# Designing a Nanobody Against a PepSY Domain-Containing Protein

Our target is a PepSY domain-containing protein from Pseudomonadota: MTHLKPVTLLLSMIAMAGAATAQASDRCDVPEDQWQPQQALEQQLTDQGWTIKNIKVDSGCYEAYAIDADGKRREVYFDPQSLEPVSEDED

Our starting nanobody, numbered sequentially along the chain: QVQLQESGGGLVQAGGSLRLSCAASGTTSNIYASGWYRQAPGKERELVASIFTTGFTRYADSVKGRFTISRDNAKNTVYLQMNSLKPEDTAVYYCAVRLRRKRSTSGRYDYWGQGTQVTVSS

Computed backbone of the complex, before any changes:
Amino acid sequence: MTHLKPVTLLLSMIAMAGAATAQASDRCDVPEDQWQPQQALEQQLTDQGWTIKNIKVDSGCYEAYAIDADGKRREVYFDPQSLEPVSEDED
Amino acid sequence: QVQLQESGGGLVQAGGSLRLSCAASGTTSNIYASGWYRQAPGKERELVASIFTTGFTRYADSVKGRFTISRDNAKNTVYLQMNSLKPEDTAVYYCAVRLRRKRSTSGRYDYWGQGTQVTVSS
């Protein structure tokens, strides 16, 4: 991984979102004003036969606790803009 | 590294069916999502369908109810069943895969096949 010079001064102009900065360990890095509403994720999951237990925000993503269409329990991060599932680094 | 080989394209009359296959080889254990994209002449490449290891699927509105994406994990092969084909489905169809990443990489695909032509005659 290349070490990144901090040019944070210029990017702090994004303080339109209250200077909310993503932590280096966050899985999703989407400005809060670009998030889709949680209800859109809920509809997408239920349209595919998932039964939602809970949705919370974690690591800059939506995290859904649900039963998938095959009856399996799932804990899945979703990108809050695209609403696609986010992969995990499993090394 | 991953190599992708599409097959199953061809010429079919409107209303017909085709089944596309995308066989993956190489270091395939990190594949997180697989998808089919298409590009008609003079048009931008567009998503047709995608499938994630979570079982989650996505379809373009224009193909919902007619196309089905599926995956055979034992064969490392992704299929696109294409029913009720229309002339506007004519395009080169590409298979693509997305590898696992620690951070979200929505919309980014790491490996692409060379494409297979689908032609739907009226």

Every structure and binding effect here is computed rather than measured, and could be mistaken.

## Round 1: Y32M + F56E + R58K

We begin with three binder residues. Y32, in CDR1, lies against target P85, V86 and S87. In CDR2, F56 rests among target Q44, L45, Q48, F78 and P85, while R58 forms a salt bridge with target E84 and a hydrogen bond to the S82 backbone.

The Y32M + F56E + R58K variant is predicted to show weaker binding than the starting design, which remains our lead. No reliable pose emerges. Putting a charge beside target L45 and F78 looks costly, but we cannot separate the three effects.

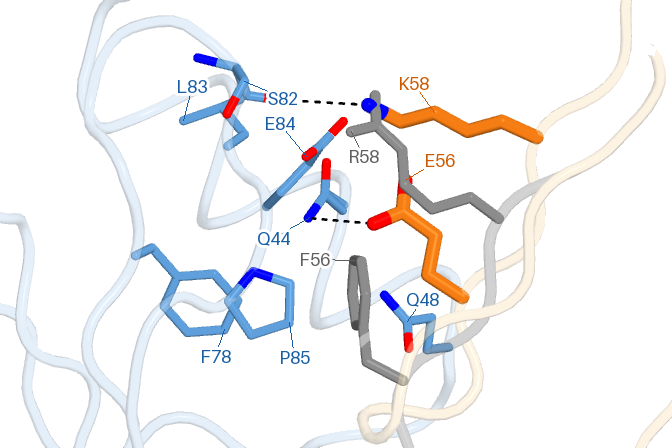
F56E and R58K near target Q44, Q48, F78 and E84, with old side chains gray, new ones orange and target residues blue. Each close-up shows one of several predicted models, with close polar atoms joined by dashes; the text goes by what most predictions agree on, which may be fewer bonds.

## Round 2: Y32L + F52Y + R103S

Besides Y32, we change binder F52, which covers target E84 and P85, and R103 in CDR3, which hydrogen-bonds to the target's A24 and D26 backbone and pairs with D29.

Carrying these substitutions, the binder is predicted to bind far worse than the current lead. Its placement is uncertain, so we cannot tell which contact matters most.

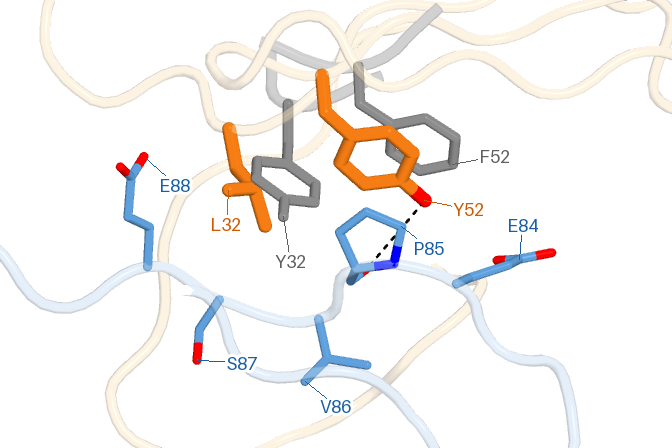
Y32L and F52Y beside target E84 through E88.

## Round 3: Y32L + R58P + G107Y

Y32L returns, joined by substitutions at binder R58 and G107, both of which meet target E84, the glycine only just.

The thing to know about this trio is that it is expected to weaken the interaction greatly. Again we have no dependable pose. Proline cannot reproduce arginine's polar contacts, and tyrosine needs far more room than glycine, so there are several suspects.

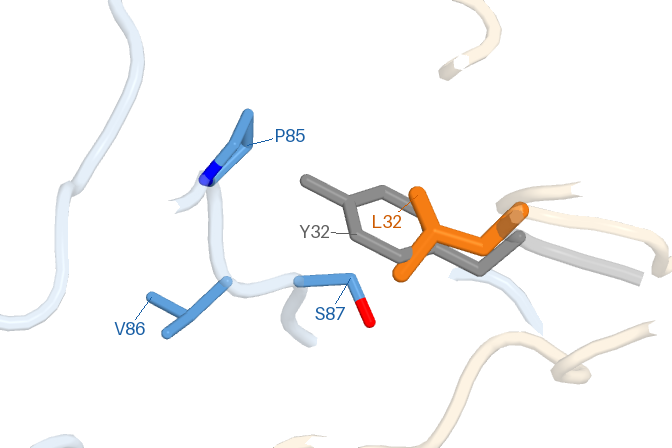
Y32L beside target P85, V86 and S87.

## Round 4: F56L

Now take binder F56 alone. Its ring sits where the target's helical Q44, L45 and Q48 meet F78 and P85.

Due to F56L, the modelled interaction is greatly reinforced, and this becomes the current lead. Leucine touches target L45, Q48, W50 and F78. Its neighbors adjust too: binder T54 reaches target W50, and R58 trades its E84 salt bridge for hydrogen bonds to Q44 and the L83 backbone. Our inference is that a smaller, still hydrophobic side chain lets CDR2 settle more snugly.

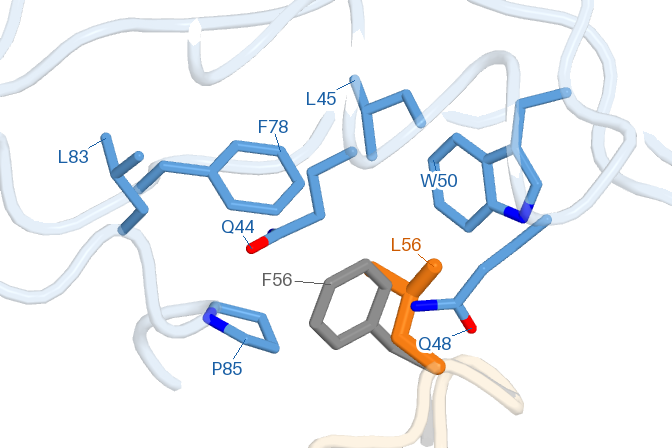
F56L among target L45, Q48, W50 and F78.

## Round 5: F52N + T54M + T57L

We stay in the binder's CDR2. F52 covers target E84 and P85, T54 touches W50 and V76, and T57 hydrogen-bonds to Q48 through both backbone and side chain.

Against the target, this variant is predicted to perform far worse than the current lead. Methionine reaches farther, to target R74 and E88, but asparagine gives up E84 and leucine keeps only the backbone bond to Q48. Binder L56 also loses touch with Q48. Perhaps the loop sits less well, though no single substitution can be blamed.

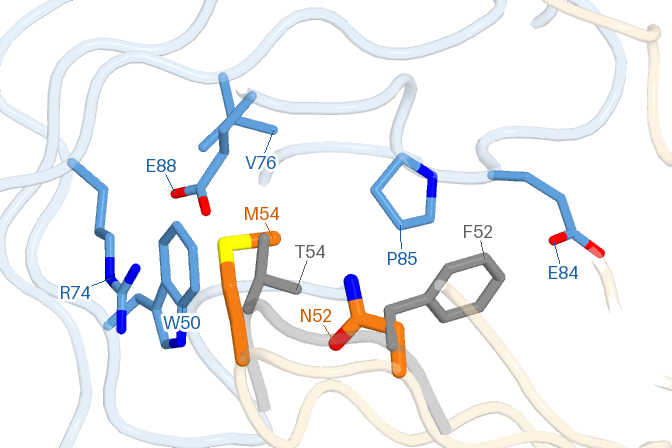
T54M and F52N near target W50, R74, V76, E84 and P85.

## Round 6: L56S

Back to binder position 56, where leucine nestles against target L45, Q48, W50 and F78.

The L56S variant is expected to show much weaker binding than the current lead. We get no trustworthy pose. Serine is probably too small and polar to cover this greasy patch, so the benefit of shrinking the side chain has a limit.

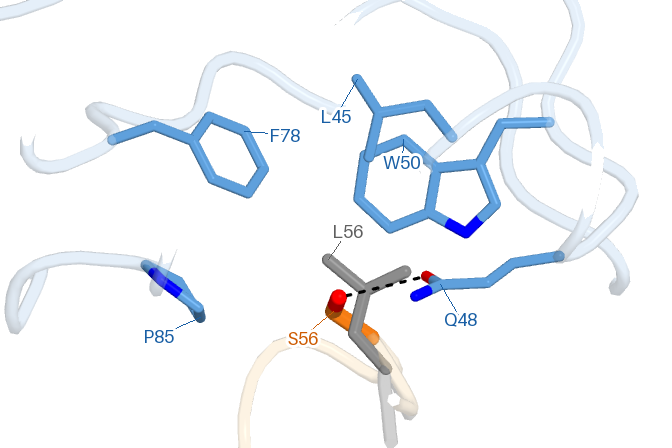
L56S facing target L45, Q48, W50 and F78.

## Round 7: T57Q

Next door, binder T57 holds target Q48 with both its hydroxyl and its backbone.

Carrying T57Q, the binder is expected to bind much like the current lead, and we keep threonine. The side-chain bond disappears while the backbone bond survives, which suggests that the hydroxyl contributes little.

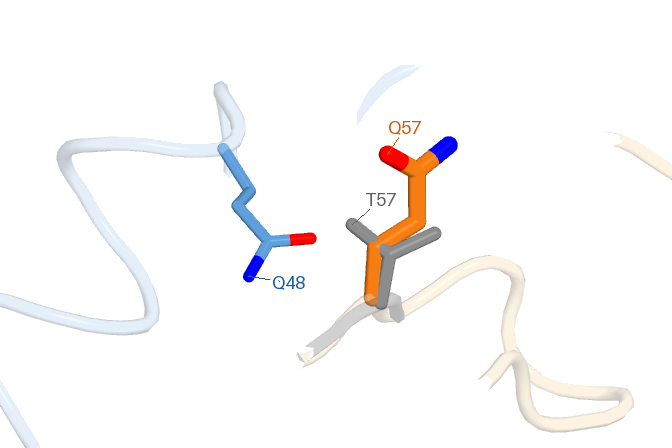
T57Q beside target Q48.

## Round 8: F52I

Here we change only binder F52, whose ring lies over target E84 and P85.

The thing to know about F52I is that it sharply weakens the predicted interaction. The complex has no convincing arrangement. Isoleucine is hydrophobic too, so shape is the likely issue: aromatic rings stack well on proline, and a branched chain offers no flat face.

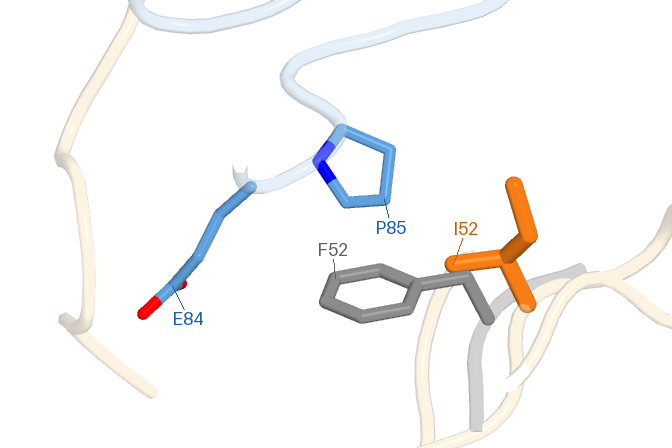
F52I next to target E84 and P85.

## Round 9: R58K

In the current lead, binder R58 hydrogen-bonds to target Q44 and the backbone of S82 and L83, and leans on E84.

With R58K, the computed interaction is essentially undisturbed, and arginine stays. Lysine keeps the S82 bond and the E84 contact, so the bonds to Q44 and L83 seem dispensable. This also points suspicion in round 1 toward the other substitutions, although the lead was different then.

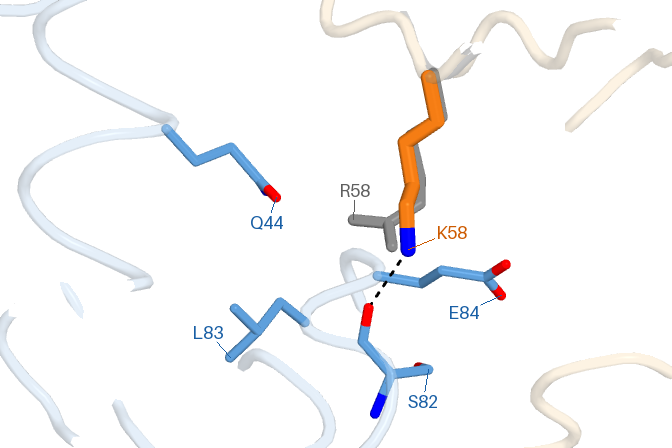
R58K near target Q44, S82, L83 and E84.

## Round 10: R103N

Over in CDR3, binder R103 hydrogen-bonds to the backbone of target D26.

Against the target, the R103N variant is predicted to perform worse than the current lead. Asparagine finds no lasting partner, and binder R100 loses its contact with target S87. Arginine's reach and charge probably help hold CDR3 against this acidic loop.

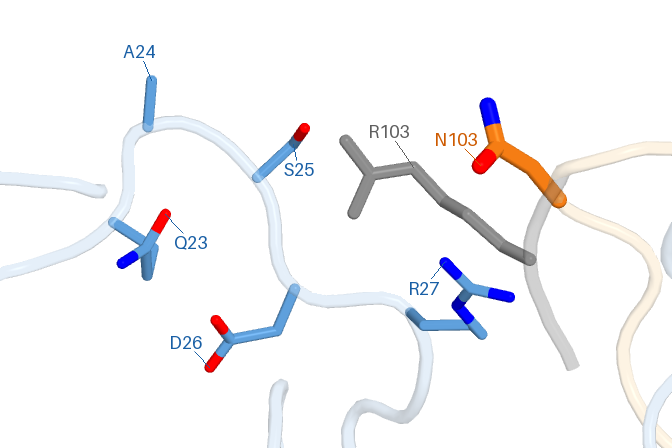
R103N beside the target loop from Q23 to R27.

## Round 11: F52K + L56W + R58L

These substitutions replace the binder's ring over target P85, its leucine against L45, W50 and F78, and its arginine bonded to Q44, S82 and L83.

This variant is predicted to show far weaker binding than the current lead. No pose can be trusted. Tryptophan may crowd a site that prefers leucine to phenylalanine, but the loss of F52 could suffice on its own.

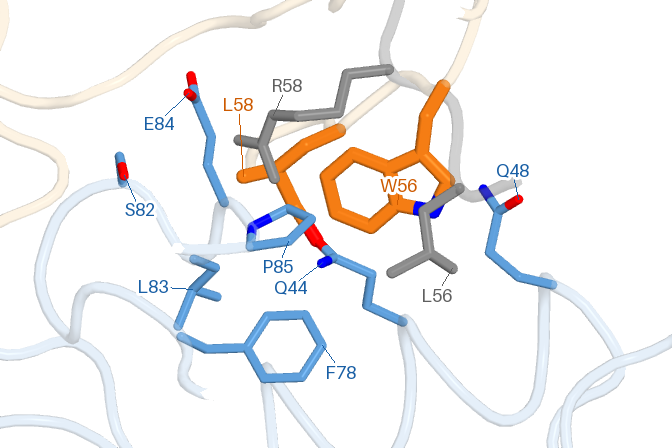
L56W and R58L near target Q44, Q48, F78, S82 and E84.

## Round 12: F52V

We return to binder F52 and its contact with target E84 and P85.

Carrying F52V, the binder is modelled as binding far worse than the current lead. As with isoleucine, its position is unresolved. A small, branched side chain probably cannot cover the proline as the ring does.

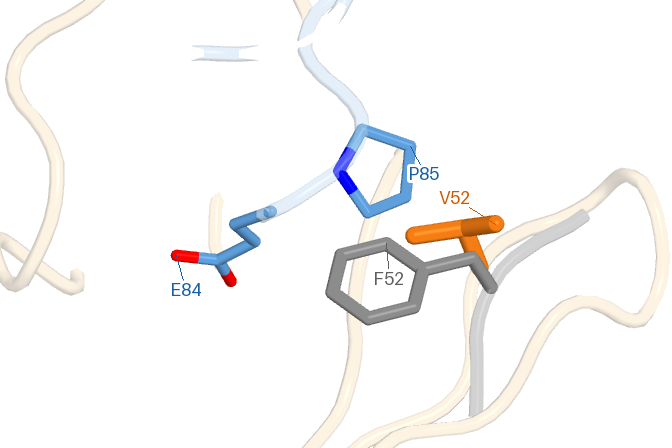
F52V next to target E84 and P85.

## Round 13: F52L + T54H + R103H

This round touches binder F52 over target P85, T54 against W50 and V76, and R103 at the D26 backbone.

The thing to know about this combination is that it is predicted to weaken the interaction severely. No credible pose results. Positions 52 and 103 have each proved sensitive alone, so we learn little about histidine at 54.

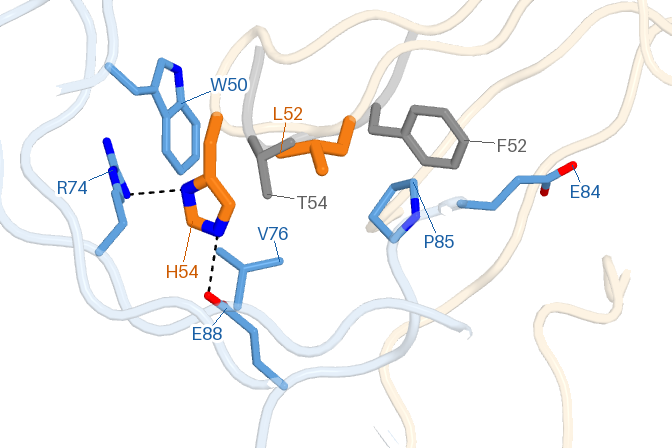
T54H and F52L near target W50, V76, E84 and P85.

## Round 14: S106P

Binder S106, in CDR3, makes hydrogen bonds to target S82 and E84.

Due to S106P, the predicted interaction is reinforced, and we have a new lead. Proline gives up those bonds and rests against target D79 and S82, while binder S104 also settles against D79. Closer packing and a stiffer loop plausibly outweigh polar bonds that water could supply just as well.

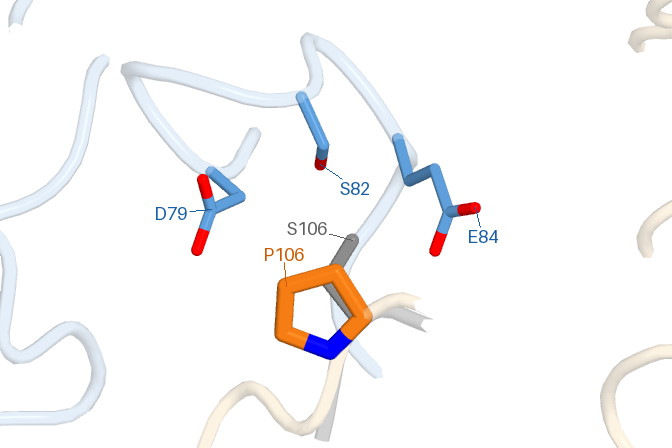
S106P beside target D79, S82 and E84.

## Round 15: Y32F + R98A + K102R

Binder Y32 lies along target P85, V86 and S87, and R98 forms a salt bridge with E84. K102 only brushes target R27, V86, D89 and E90.

Against the target, this variant is expected to perform better than the current lead, and all three substitutions carry forward. Phenylalanine keeps tyrosine's contacts, while alanine makes no persistent contact. R102 lies along target S25 and R27, hydrogen-bonds to the S25 and D26 backbone, and bonds to R27 through its own backbone. That new grip is an appealing explanation, but K102R is never tested alone.

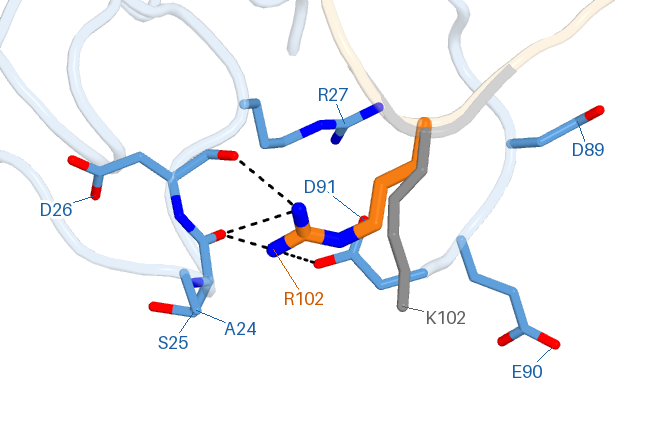
K102R near target A24 through R27 and D89 through D91.

## Round 16: R103D

In this lead, binder R103 hydrogen-bonds to the backbone of target A24 and D26.

The R103D variant is expected to show weaker binding than the current lead. Aspartate holds no stable contact, binder R102 and S104 lose their backbone bonds to target R27, and S104 loses its bond to D79. Like asparagine, aspartate is probably too short, and its charge may also clash with target D26.

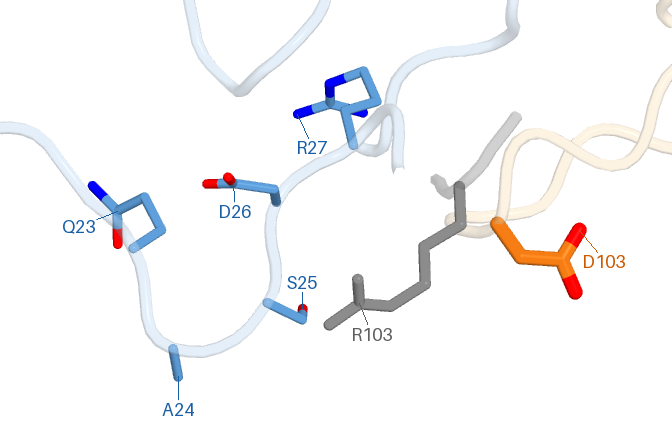
R103D beside the target loop from Q23 to R27.

## Round 17: T57I + R100I + S104E

Binder T57 bonds to target Q48, and R100 touches S87 and forms a salt bridge with D89. S104 tucks against target C28, D79 and V86, hydrogen-bonding to D79 and the R27 backbone.

Carrying these substitutions, the binder is predicted to bind far worse than the current lead. I57 keeps the backbone bond, and I100 touches target S87 and E90 without a salt bridge. E104 comes away from the target, and binder R102, R103 and P106 all lose contacts. A larger, negative residue beside target D79 could dislodge CDR3, though this round does not isolate it.

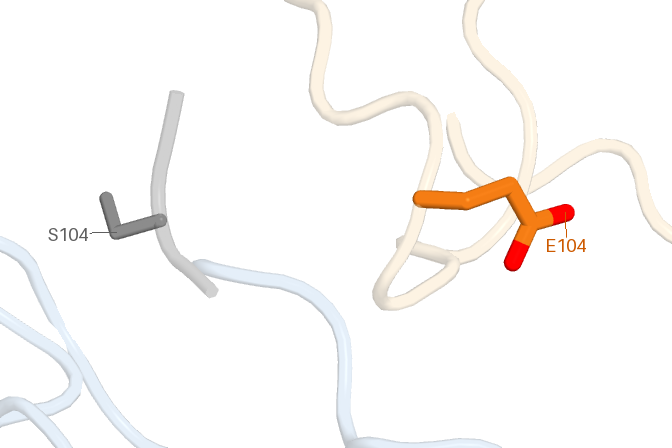
S104E, with the old binder laid onto the new pose and no target residue close enough to be drawn.

## What the Target Wants

Our best design comes from round 15 and carries Y32F + F56L + R98A + K102R + S106P. Its pose is confident, and its predicted binding is far better than the starting design's.

Here is its sequence: QVQLQESGGGLVQAGGSLRLSCAASGTTSNIFASGWYRQAPGKERELVASIFTTGLTRYADSVKGRFTISRDNAKNTVYLQMNSLKPEDTAVYYCAVALRRRRSTPGRYDYWGQGTQVTVSS

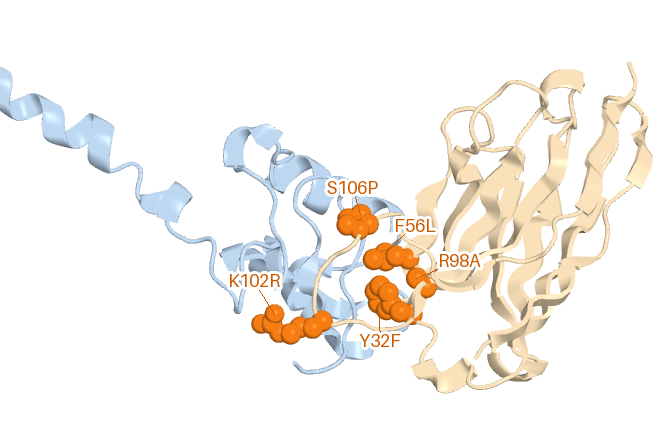
The final complex, with the target pale blue, the binder pale orange and the side chains that differ from the start as orange spheres.

The predictions favor a hydrophobic center built on CDR2: a medium-sized leucine at binder position 56, against target L45, W50 and F78, and phenylalanine at 52, over P85. A ring at 32 accompanies every successful design, although that position never changes alone. Positions 57 and 58 are more forgiving, accepting glutamine and lysine respectively.

In CDR3, they favor arginine at 103 for the backbone of the target's A24–D26 loop, and proline at 106 against D79 and S82. With evidence only from combined substitutions, they also support arginine at 102 and 100, and a small serine at 104. The salt bridges to target E84 appear expendable.

What they argue against is replacing the ring at 52, putting a small polar residue at 56, or shortening 103. More tentatively, they discourage charge or extra bulk at 56, and an acidic side chain at 104 beside target D79.